Designing a minibinder against a Flavobacteriales SRPBCC family protein

The target is an SRPBCC family protein from Flavobacteriales.

Target sequence: MELTQSGTTTVVSYTTTIQATVAQLWEVITTPGILERCHPFCEKNEVLQWPGIGAKDTITYYNGVVLHRYFIKWEQGKGYELYIGRGRYAAAKVLWEIHPETKTTAKLAITIELFRTIALQRYPKVFRGLISTFYFTPNMQKYIQSVVKGFKYYLETGASVEKNQFGNNPLFSN

Starting binder sequence: QKELSDEQKLALKMYYFVVEKKGKDGSSSSFDEKAFREYLERFINGDVTIDEFFEYGEKVLNQ

The two are predicted to dock like this:
């Protein structure tokens, strides 16, 4: 089942070079349950259906928020695309991309397209502009940076990422 | 320069936004700016959460 997009969007992204091959990146990002090892804000990553188009899982964040992921594109060795949200409507569309760099390195890029009406719906309408500009969007940027750094850390060291390893995030952790 | 966190800076912006809006509306006698300032101080001191401050500000604007 496909989640419906809403009006205007805000985009955040982060890209970094990882000392690992394309094949290694692909294997890690397609491992079921991998968010528990790589994602600094993930307490639990429960897989419902895996892999490929139509895959589904949940992420439980340390602050108790639970989001569902629904995979709509899946390109072997290149990346995947998913909707993430808690109800009938997605809060964001997320694109994961692997870009070859050298024989021994590749880039991981994650882009989050936030659907502003759904993503900000829990905040008072009168304050959504201020909250979006000065609180929500900056913390979403820090969020995606921390997630990509988590995958980089795991791929380069083999060690699991610890809670808040790259800083706390008030939207997702405690 | 590092006196306030990002959340504290947001709360300050919301405070001034509410004060300005109440002033433009010809501010009714029901708007208690002192109470709102004291609530902001409670947030800054860690006595209330940012989400509680959001709710308080909305309540003040709806008075």
């Amino acid at each position: 089942m496909e989640l419906t997009q809403s009006g205007t969007t805000t985009v955040v992204s982060y890209t970094t070079t990882i000392q690992a091959t394309v094949a290694q990146l692909w294997e890690v990002i397609t491992t079921p349950g991998i968010l528990e090892r790589c994602h600094p804000f993930c307490e639990k990553n429960e897989v419902l259906q895996w892999p490929g188009i139509g895959a589904k899982d949940t992420i439980t964040y340390y602050n108790g928020v639970v989001l569902h992921r629904y995979f709509i594109k899946w390109e072997q060795g290149k990346g995947y695309e998913l909707y993430i949200g808690r109800g009938r409507y997605a809060a964001a569309k997320v694109l994961w991309e692997i870009h070859p760099e050298t024989k021994t390195t590749a880039k991981l890029a994650i882009t989050i397209e936030l659907f502003r009406t759904i993503a900000l719906q829990r905040y008072p309408k009168v304050f959504r502009g201020l909250i979006s500009t000065f609180y929500f969007t900056p913390n979403m940027q820090k969020y995606i940076q921390s997630v990509v750094k988590g995958f980089k850390y795991y791929l380069e060291t083999g060690a699991s990422v610890e809670k808040n390893q790259f800083g706390n995030n008030p939207l997702f952790s405690n | 320069q590092k006196e306030l966190s990002d959340e504290q800076k947001l709360a300050l912006k919301m405070y001034y936004f509410v004060v300005e809006k109440k002033g433009k509306d010809g501010s009714s006698s029901s708007f208690d700016e002192k109470a709102f300032r004291e609530y902001l101080e409670r947030f800054i001191n860690g006595d209330v959460t940012i989400d509680e401050f959001f709710e308080y500000g909305e309540k003040v604007l709806n008075q």

Every structure and outcome here comes from computational prediction, with nothing measured in an assay.

Round 1. Q: L10, in the binder's first helix, rests against the target's L130, I131 and Y135. Does L10A improve predicted binding? A: No, it makes predicted binding far worse. The variant has no reliable placement on the target. Alanine is probably too short to fill the hydrophobic patch that leucine covers, and L10 stays.

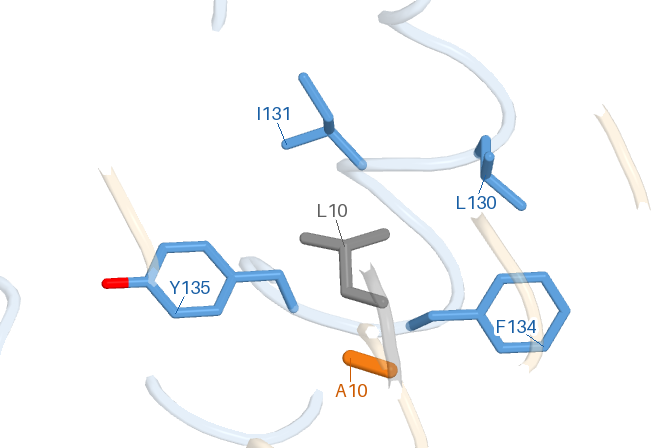
L10A near target residues L130, I131, F134 and Y135, with the old side chain in gray, the new one in orange and the target's residues in blue. In every panel, a dashed line is a polar contact in that particular model; the text follows the consensus of the predictions, so the two can differ.

Round 2. Q: M14, one turn along the same helix, touches the target's F127. Is M14Y expected to strengthen binding? A: No, predicted binding gets much weaker. No convincing bound arrangement emerges. A rigid, bulky ring may not fit where the flexible methionine chain lies against F127.

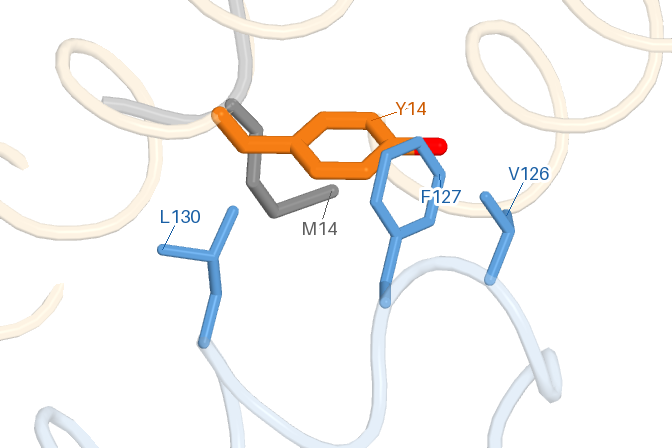
M14Y laid onto the earlier design's pose, beside target residues V126, F127 and L130.

Round 3. Q: The binder's K13, also in helix 1, lies against the target's F134. Would ordering K13W be expected to give me a better binder than I have now? A: No, a far worse one is predicted. How the variant would sit on the target is uncertain. Lysine can lay its slender carbon chain on a ring while keeping its charge in water, which tryptophan may be unable to imitate.

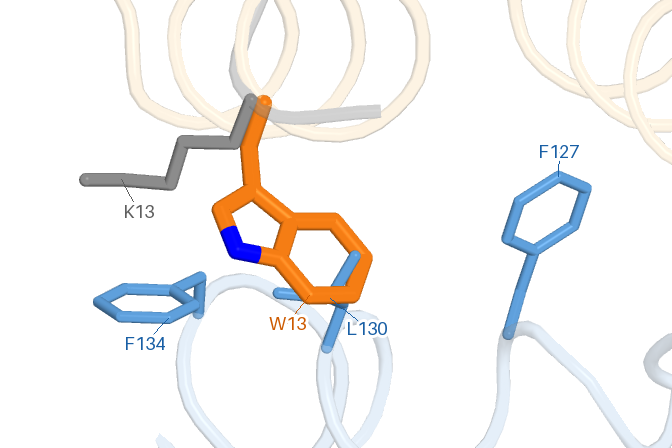
K13W superimposed on the earlier design's pose, with target residues F127, L130 and F134.

Round 4. Q: G57, in the binder's third helix, only grazes the target's F127. Does G57S outperform the best design so far in modelled binding? A: Yes, it is predicted to outperform it, and S57 is carried forward. Serine settles against F127, while the binder's L61 loses its contact with that ring. The small side chain plausibly fills a gap, and replacing glycine may also steady the helix.

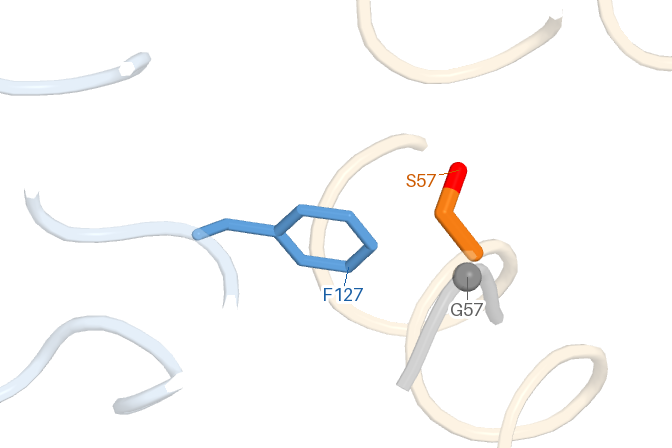
G57S next to the target's F127.

Round 5. Q: The binder's F54, in helix 3, contacts the target's Y123, I131 and Y135. What does F54I do to predicted binding? A: It strengthens predicted binding, so I54 joins S57 in the best design so far. Isoleucine meets the target's Y123 and P124, and elsewhere the binder's D6 gains a hydrogen bond to the target's N139. A more compact hydrophobic side chain may let the helices seat more comfortably.

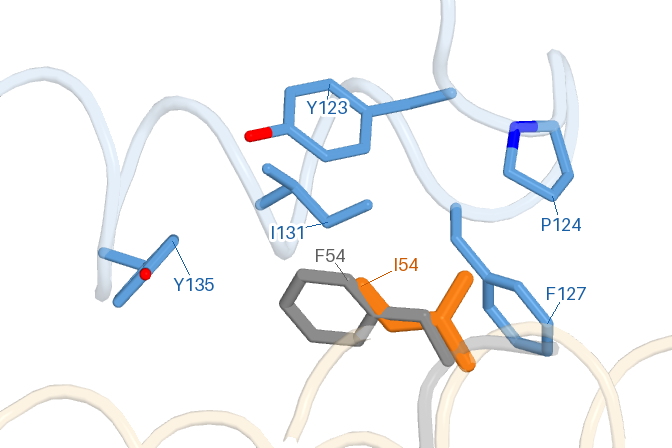
F54I among target residues Y123, P124, F127, I131 and Y135.

Round 6. Q: E7, in the binder's helix 1, now leans on the target's Y135 and P170. Does E7I improve computed binding? A: No, it makes computed binding worse. Isoleucine keeps the contact with Y135 but not P170, and the hydrogen bond from binder D6 to target N139 disappears. A side chain that branches close to the backbone may be awkward in this space.

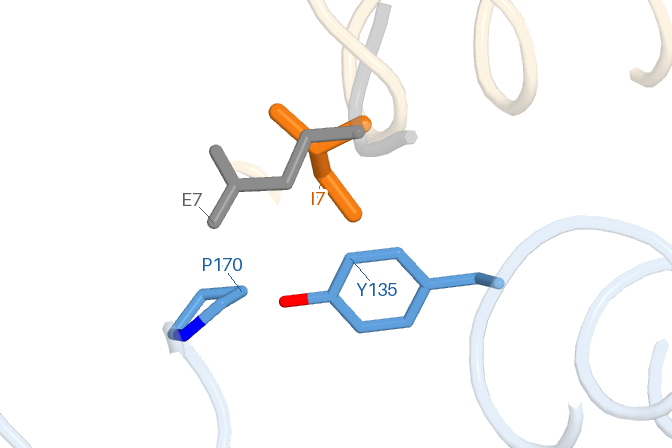
E7I beside the target's Y135 and P170.

Round 7. Q: The binder's L10 sits on the patch formed by target residues L130, I131 and Y135. Is L10I predicted to strengthen binding? A: No, modelled binding gets weaker. Isoleucine touches the same residues, so the contacts alone do not explain the loss. Taken with the alanine result, it suggests that both the size and the shape of leucine matter.

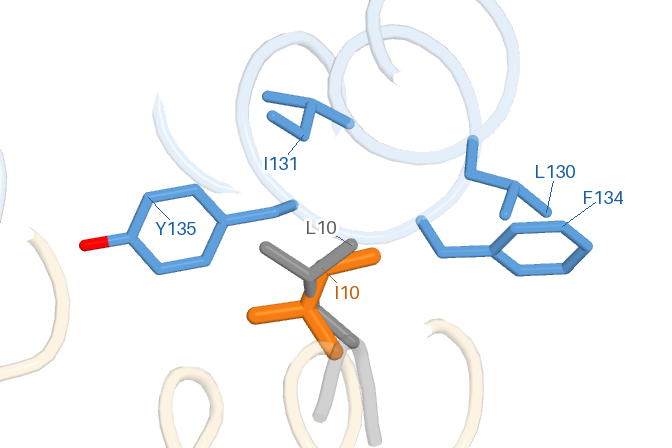
L10I with target residues L130, I131, F134 and Y135.

Round 8. Q: The binder's I54 rests on the target's Y123 and P124. Going by the predictions, would ordering I54V give me a better binder? A: No, a worse binder is expected. Valine touches the target's P124 and I131 but loses Y123, and binder D6 loses its hydrogen bond to target N139. Since isoleucine beats both phenylalanine and valine, this position seems to prefer an intermediate size.

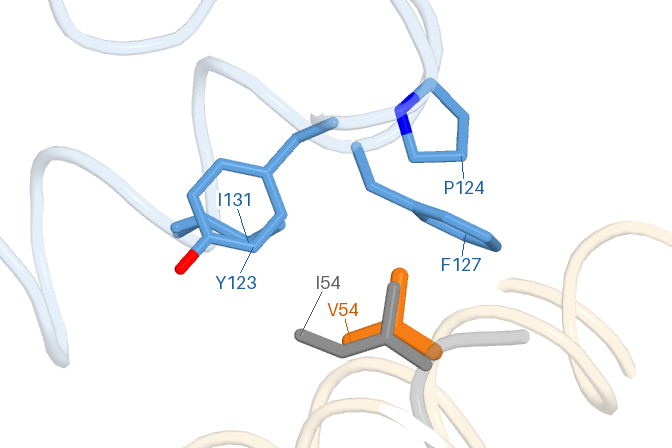
I54V near target residues Y123, P124, F127 and I131.

Round 9. Q: In helix 1, the binder's M14 lies against the target's F127. Is the M14F variant predicted to outperform the best design so far? A: No, it underperforms by a wide margin in the prediction. It cannot be placed on the target with confidence. Phenylalanine fares as tyrosine does, which points to the aromatic ring as the likely difficulty, with or without a hydroxyl.

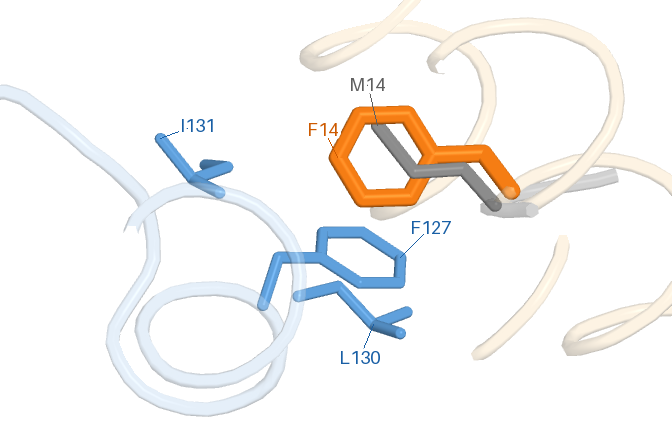
M14F beside target residues F127, L130 and I131.

Round 10. Q: D6, early in the binder's helix 1, forms a salt bridge with the target's K142 and both touches and hydrogen bonds to its N139. What does D6R do to modelled binding? A: It greatly weakens modelled binding. The binder shifts on the target, and arginine contacts the target's P138 in place of the former partners. Reversing the charge probably turns attraction to K142 into repulsion.

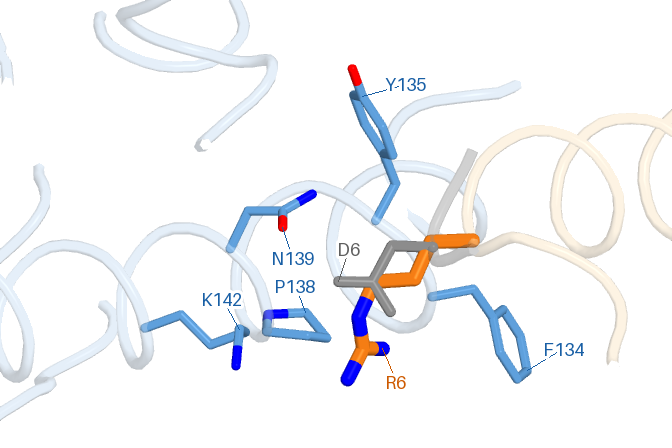
D6R with target residues F134, Y135, P138, N139 and K142.

Round 11. Q: The binder's E7 contacts the target's Y135 and P170. Does E7F improve predicted binding? A: No, it makes predicted binding much worse. Phenylalanine reaches the same partners, leaving no obvious explanation in the contacts. As with isoleucine, hydrophobic bulk here may interfere with the way helix 1 sits.

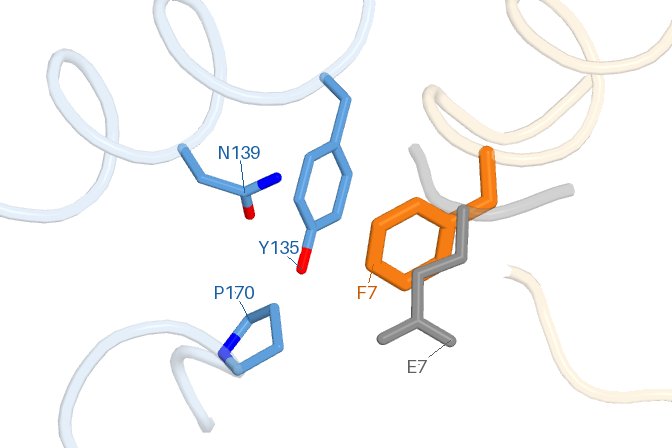
E7F near the target's Y135, N139 and P170.

Round 12. Q: E58, in the binder's helix 3, touches P124 in a target loop. Is E58R expected to strengthen binding? A: No, computed binding gets far weaker. There is no dependable pose from which to read new contacts. The target carries R122 and K125 along this stretch, so exchanging a negative charge for a positive one may bring repulsion.

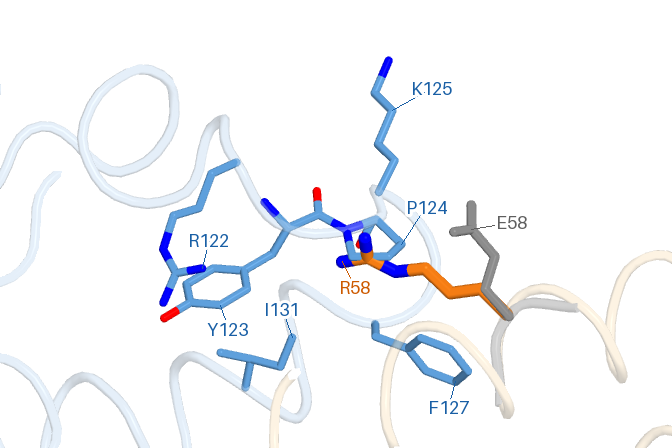
E58R laid onto the earlier design's pose, with target residues R122, Y123, P124, K125, F127 and I131.

Round 13. Q: The binder's V18, in helix 1, sits against the target's F127. Would ordering V18Y be expected to give me a better binder? A: No, the prediction is a much worse binder. Its position on the target becomes uncertain. As at binder position 14, there may be too little room beside F127 for an aromatic ring.

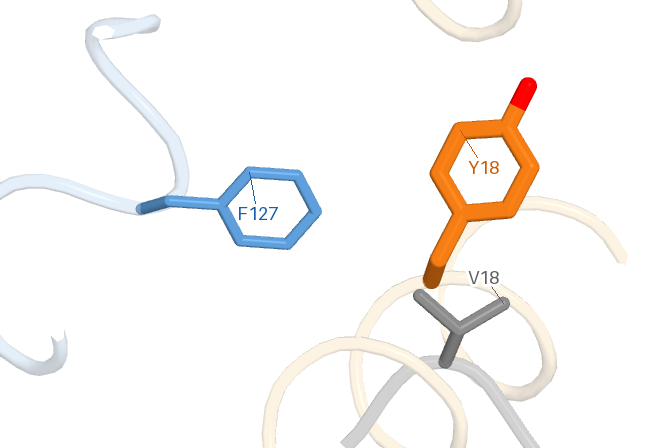
V18Y next to the target's F127.

Round 14. Q: The binder's E7 lies beside the target's Y135 and P170, touching both. Does E7Y outperform the best design so far in computed binding? A: No, it is predicted to underperform badly. Tyrosine contacts Y135 and hydrogen bonds to target N139, while binder D6 loses its own bond to N139 and its salt bridge with target K142. Binder K13 takes over from binder F17 at target L130, and binder I50 reaches Y135. The large ring seems to disturb its surroundings at a cost that the added contacts do not repay.

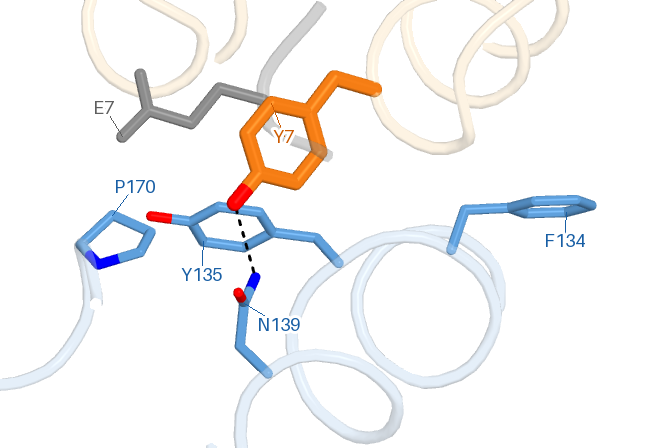
E7Y among target residues F134, Y135, N139 and P170.

Round 15. Q: D51, in the binder's helix 3, makes a salt bridge with the target's R122. What does D51A do to predicted binding? A: It weakens predicted binding. Alanine has no lasting contact with the target. Elsewhere, binder K13 gains a contact with target L130, and binder D6 loses its hydrogen bond to target N139. Removal of the charge pair is the likeliest cause.

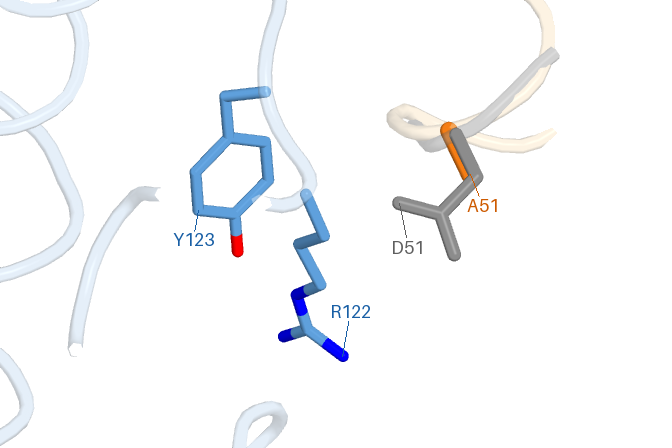
D51A beside the target's R122 and Y123.

Round 16. Q: The binder's M14 has the target's F127 as its partner. Is M14I predicted to strengthen binding? A: No, predicted binding stays about the same, and M14 is retained. Isoleucine also rests on F127. The position appears to accept nonaromatic hydrophobic side chains of similar volume, in contrast to the larger rings of tyrosine and phenylalanine.

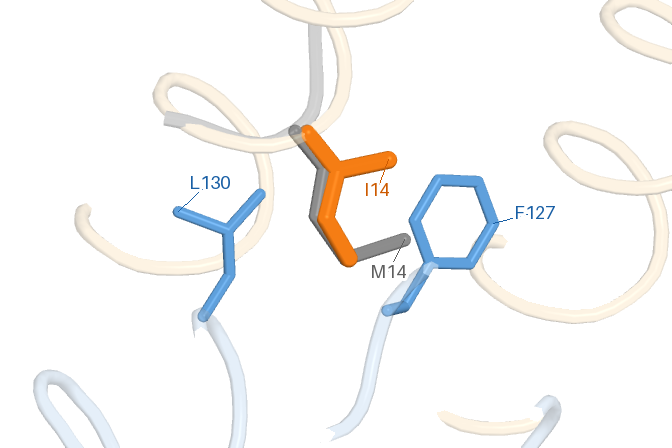
M14I with target residues F127 and L130.

Round 17. Q: The binder's E7 rests against the target's Y135 and P170. Does E7A improve modelled binding? A: Yes, modelled binding improves, and A7 is carried forward with I54 and S57. Alanine still touches Y135, and the binder's D6 and I50 now do too, although the P170 contact and the hydrogen bond from D6 to target N139 are lost. A small side chain probably lets the binder close around Y135, which fits the poorer results with isoleucine, phenylalanine and tyrosine. Alanine's preference for helices may also help.

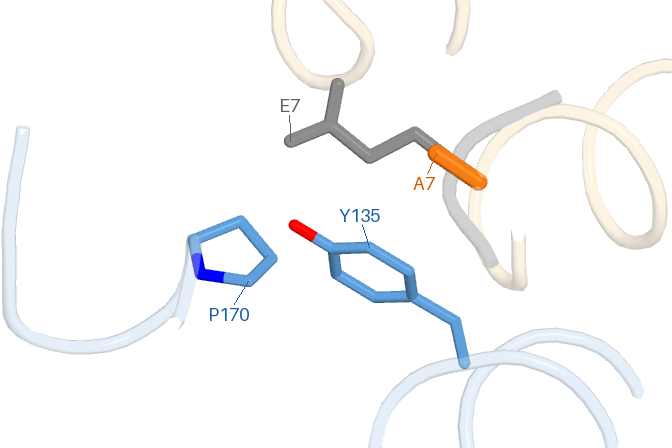
E7A near the target's Y135 and P170.

Round 18. Q: The binder's D51 pairs its negative charge with the target's R122. Would ordering D51Y be expected to give me a better binder than I have now? A: No, a worse binder is predicted, so D51 stays. Tyrosine lies against the target's R122 and Y123 but cannot form the salt bridge. With alanine also falling short, the charge seems to be worth more here than extra surface contact.

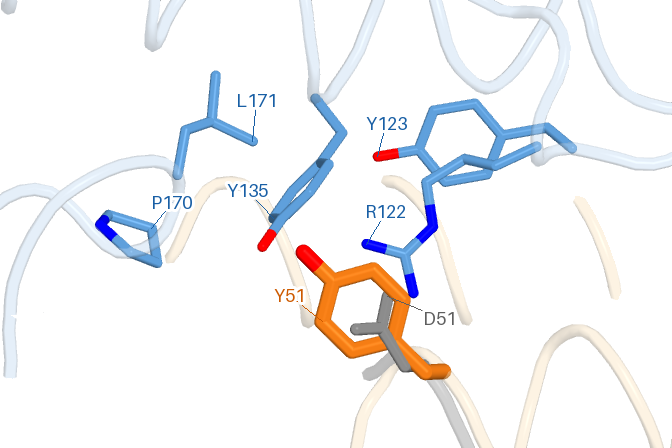
D51Y with target residues R122, Y123, Y135, P170 and L171.

The best design overall carries E7A, F54I and G57S. It is predicted to bind far better than the starting design, and its interface is modelled with confidence.

Final binder sequence: QKELSDAQKLALKMYYFVVEKKGKDGSSSSFDEKAFREYLERFINGDVTIDEFIEYSEKVLNQ

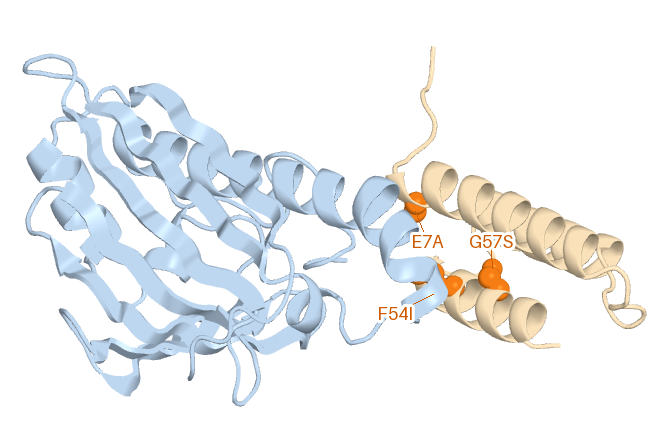
The whole final complex, with the target in pale blue, the binder in pale orange and the side chains that differ from the start as orange spheres.

The predictions favor a binder that covers the target's hydrophobic helix, from V126 to Y135, with closely fitted side chains. In binder helix 1, that means leucine at 10 against target L130, I131 and Y135, and lysine at 13 along target F134. Methionine or isoleucine at 14 and valine at 18 suit target F127. The binder's F17 lies over target V126, F127 and L130, though its contribution is untested. Position 7 does best with alanine, which appears to leave room for target Y135.

In binder helix 3, the predictions favor isoleucine at 54 against target Y123, P124 and I131, and serine over glycine at 57 beside target F127. The binder's I50 and L61, also untested, touch target Y135 and V126 respectively. Around this core, acidic side chains are preferred: binder D6 pairs with target K142, binder D51 pairs with target R122, and binder E58 rests on target P124. The hydrogen bond to target N139 seems dispensable, since the best design lacks it.

The predictions argue against aromatic rings at binder positions 7, 13, 14 and 18, against shortening or reshaping L10, and against trimming I54 to valine. They also disfavor arginine at 6 or 58 and giving up the negative charge at 51.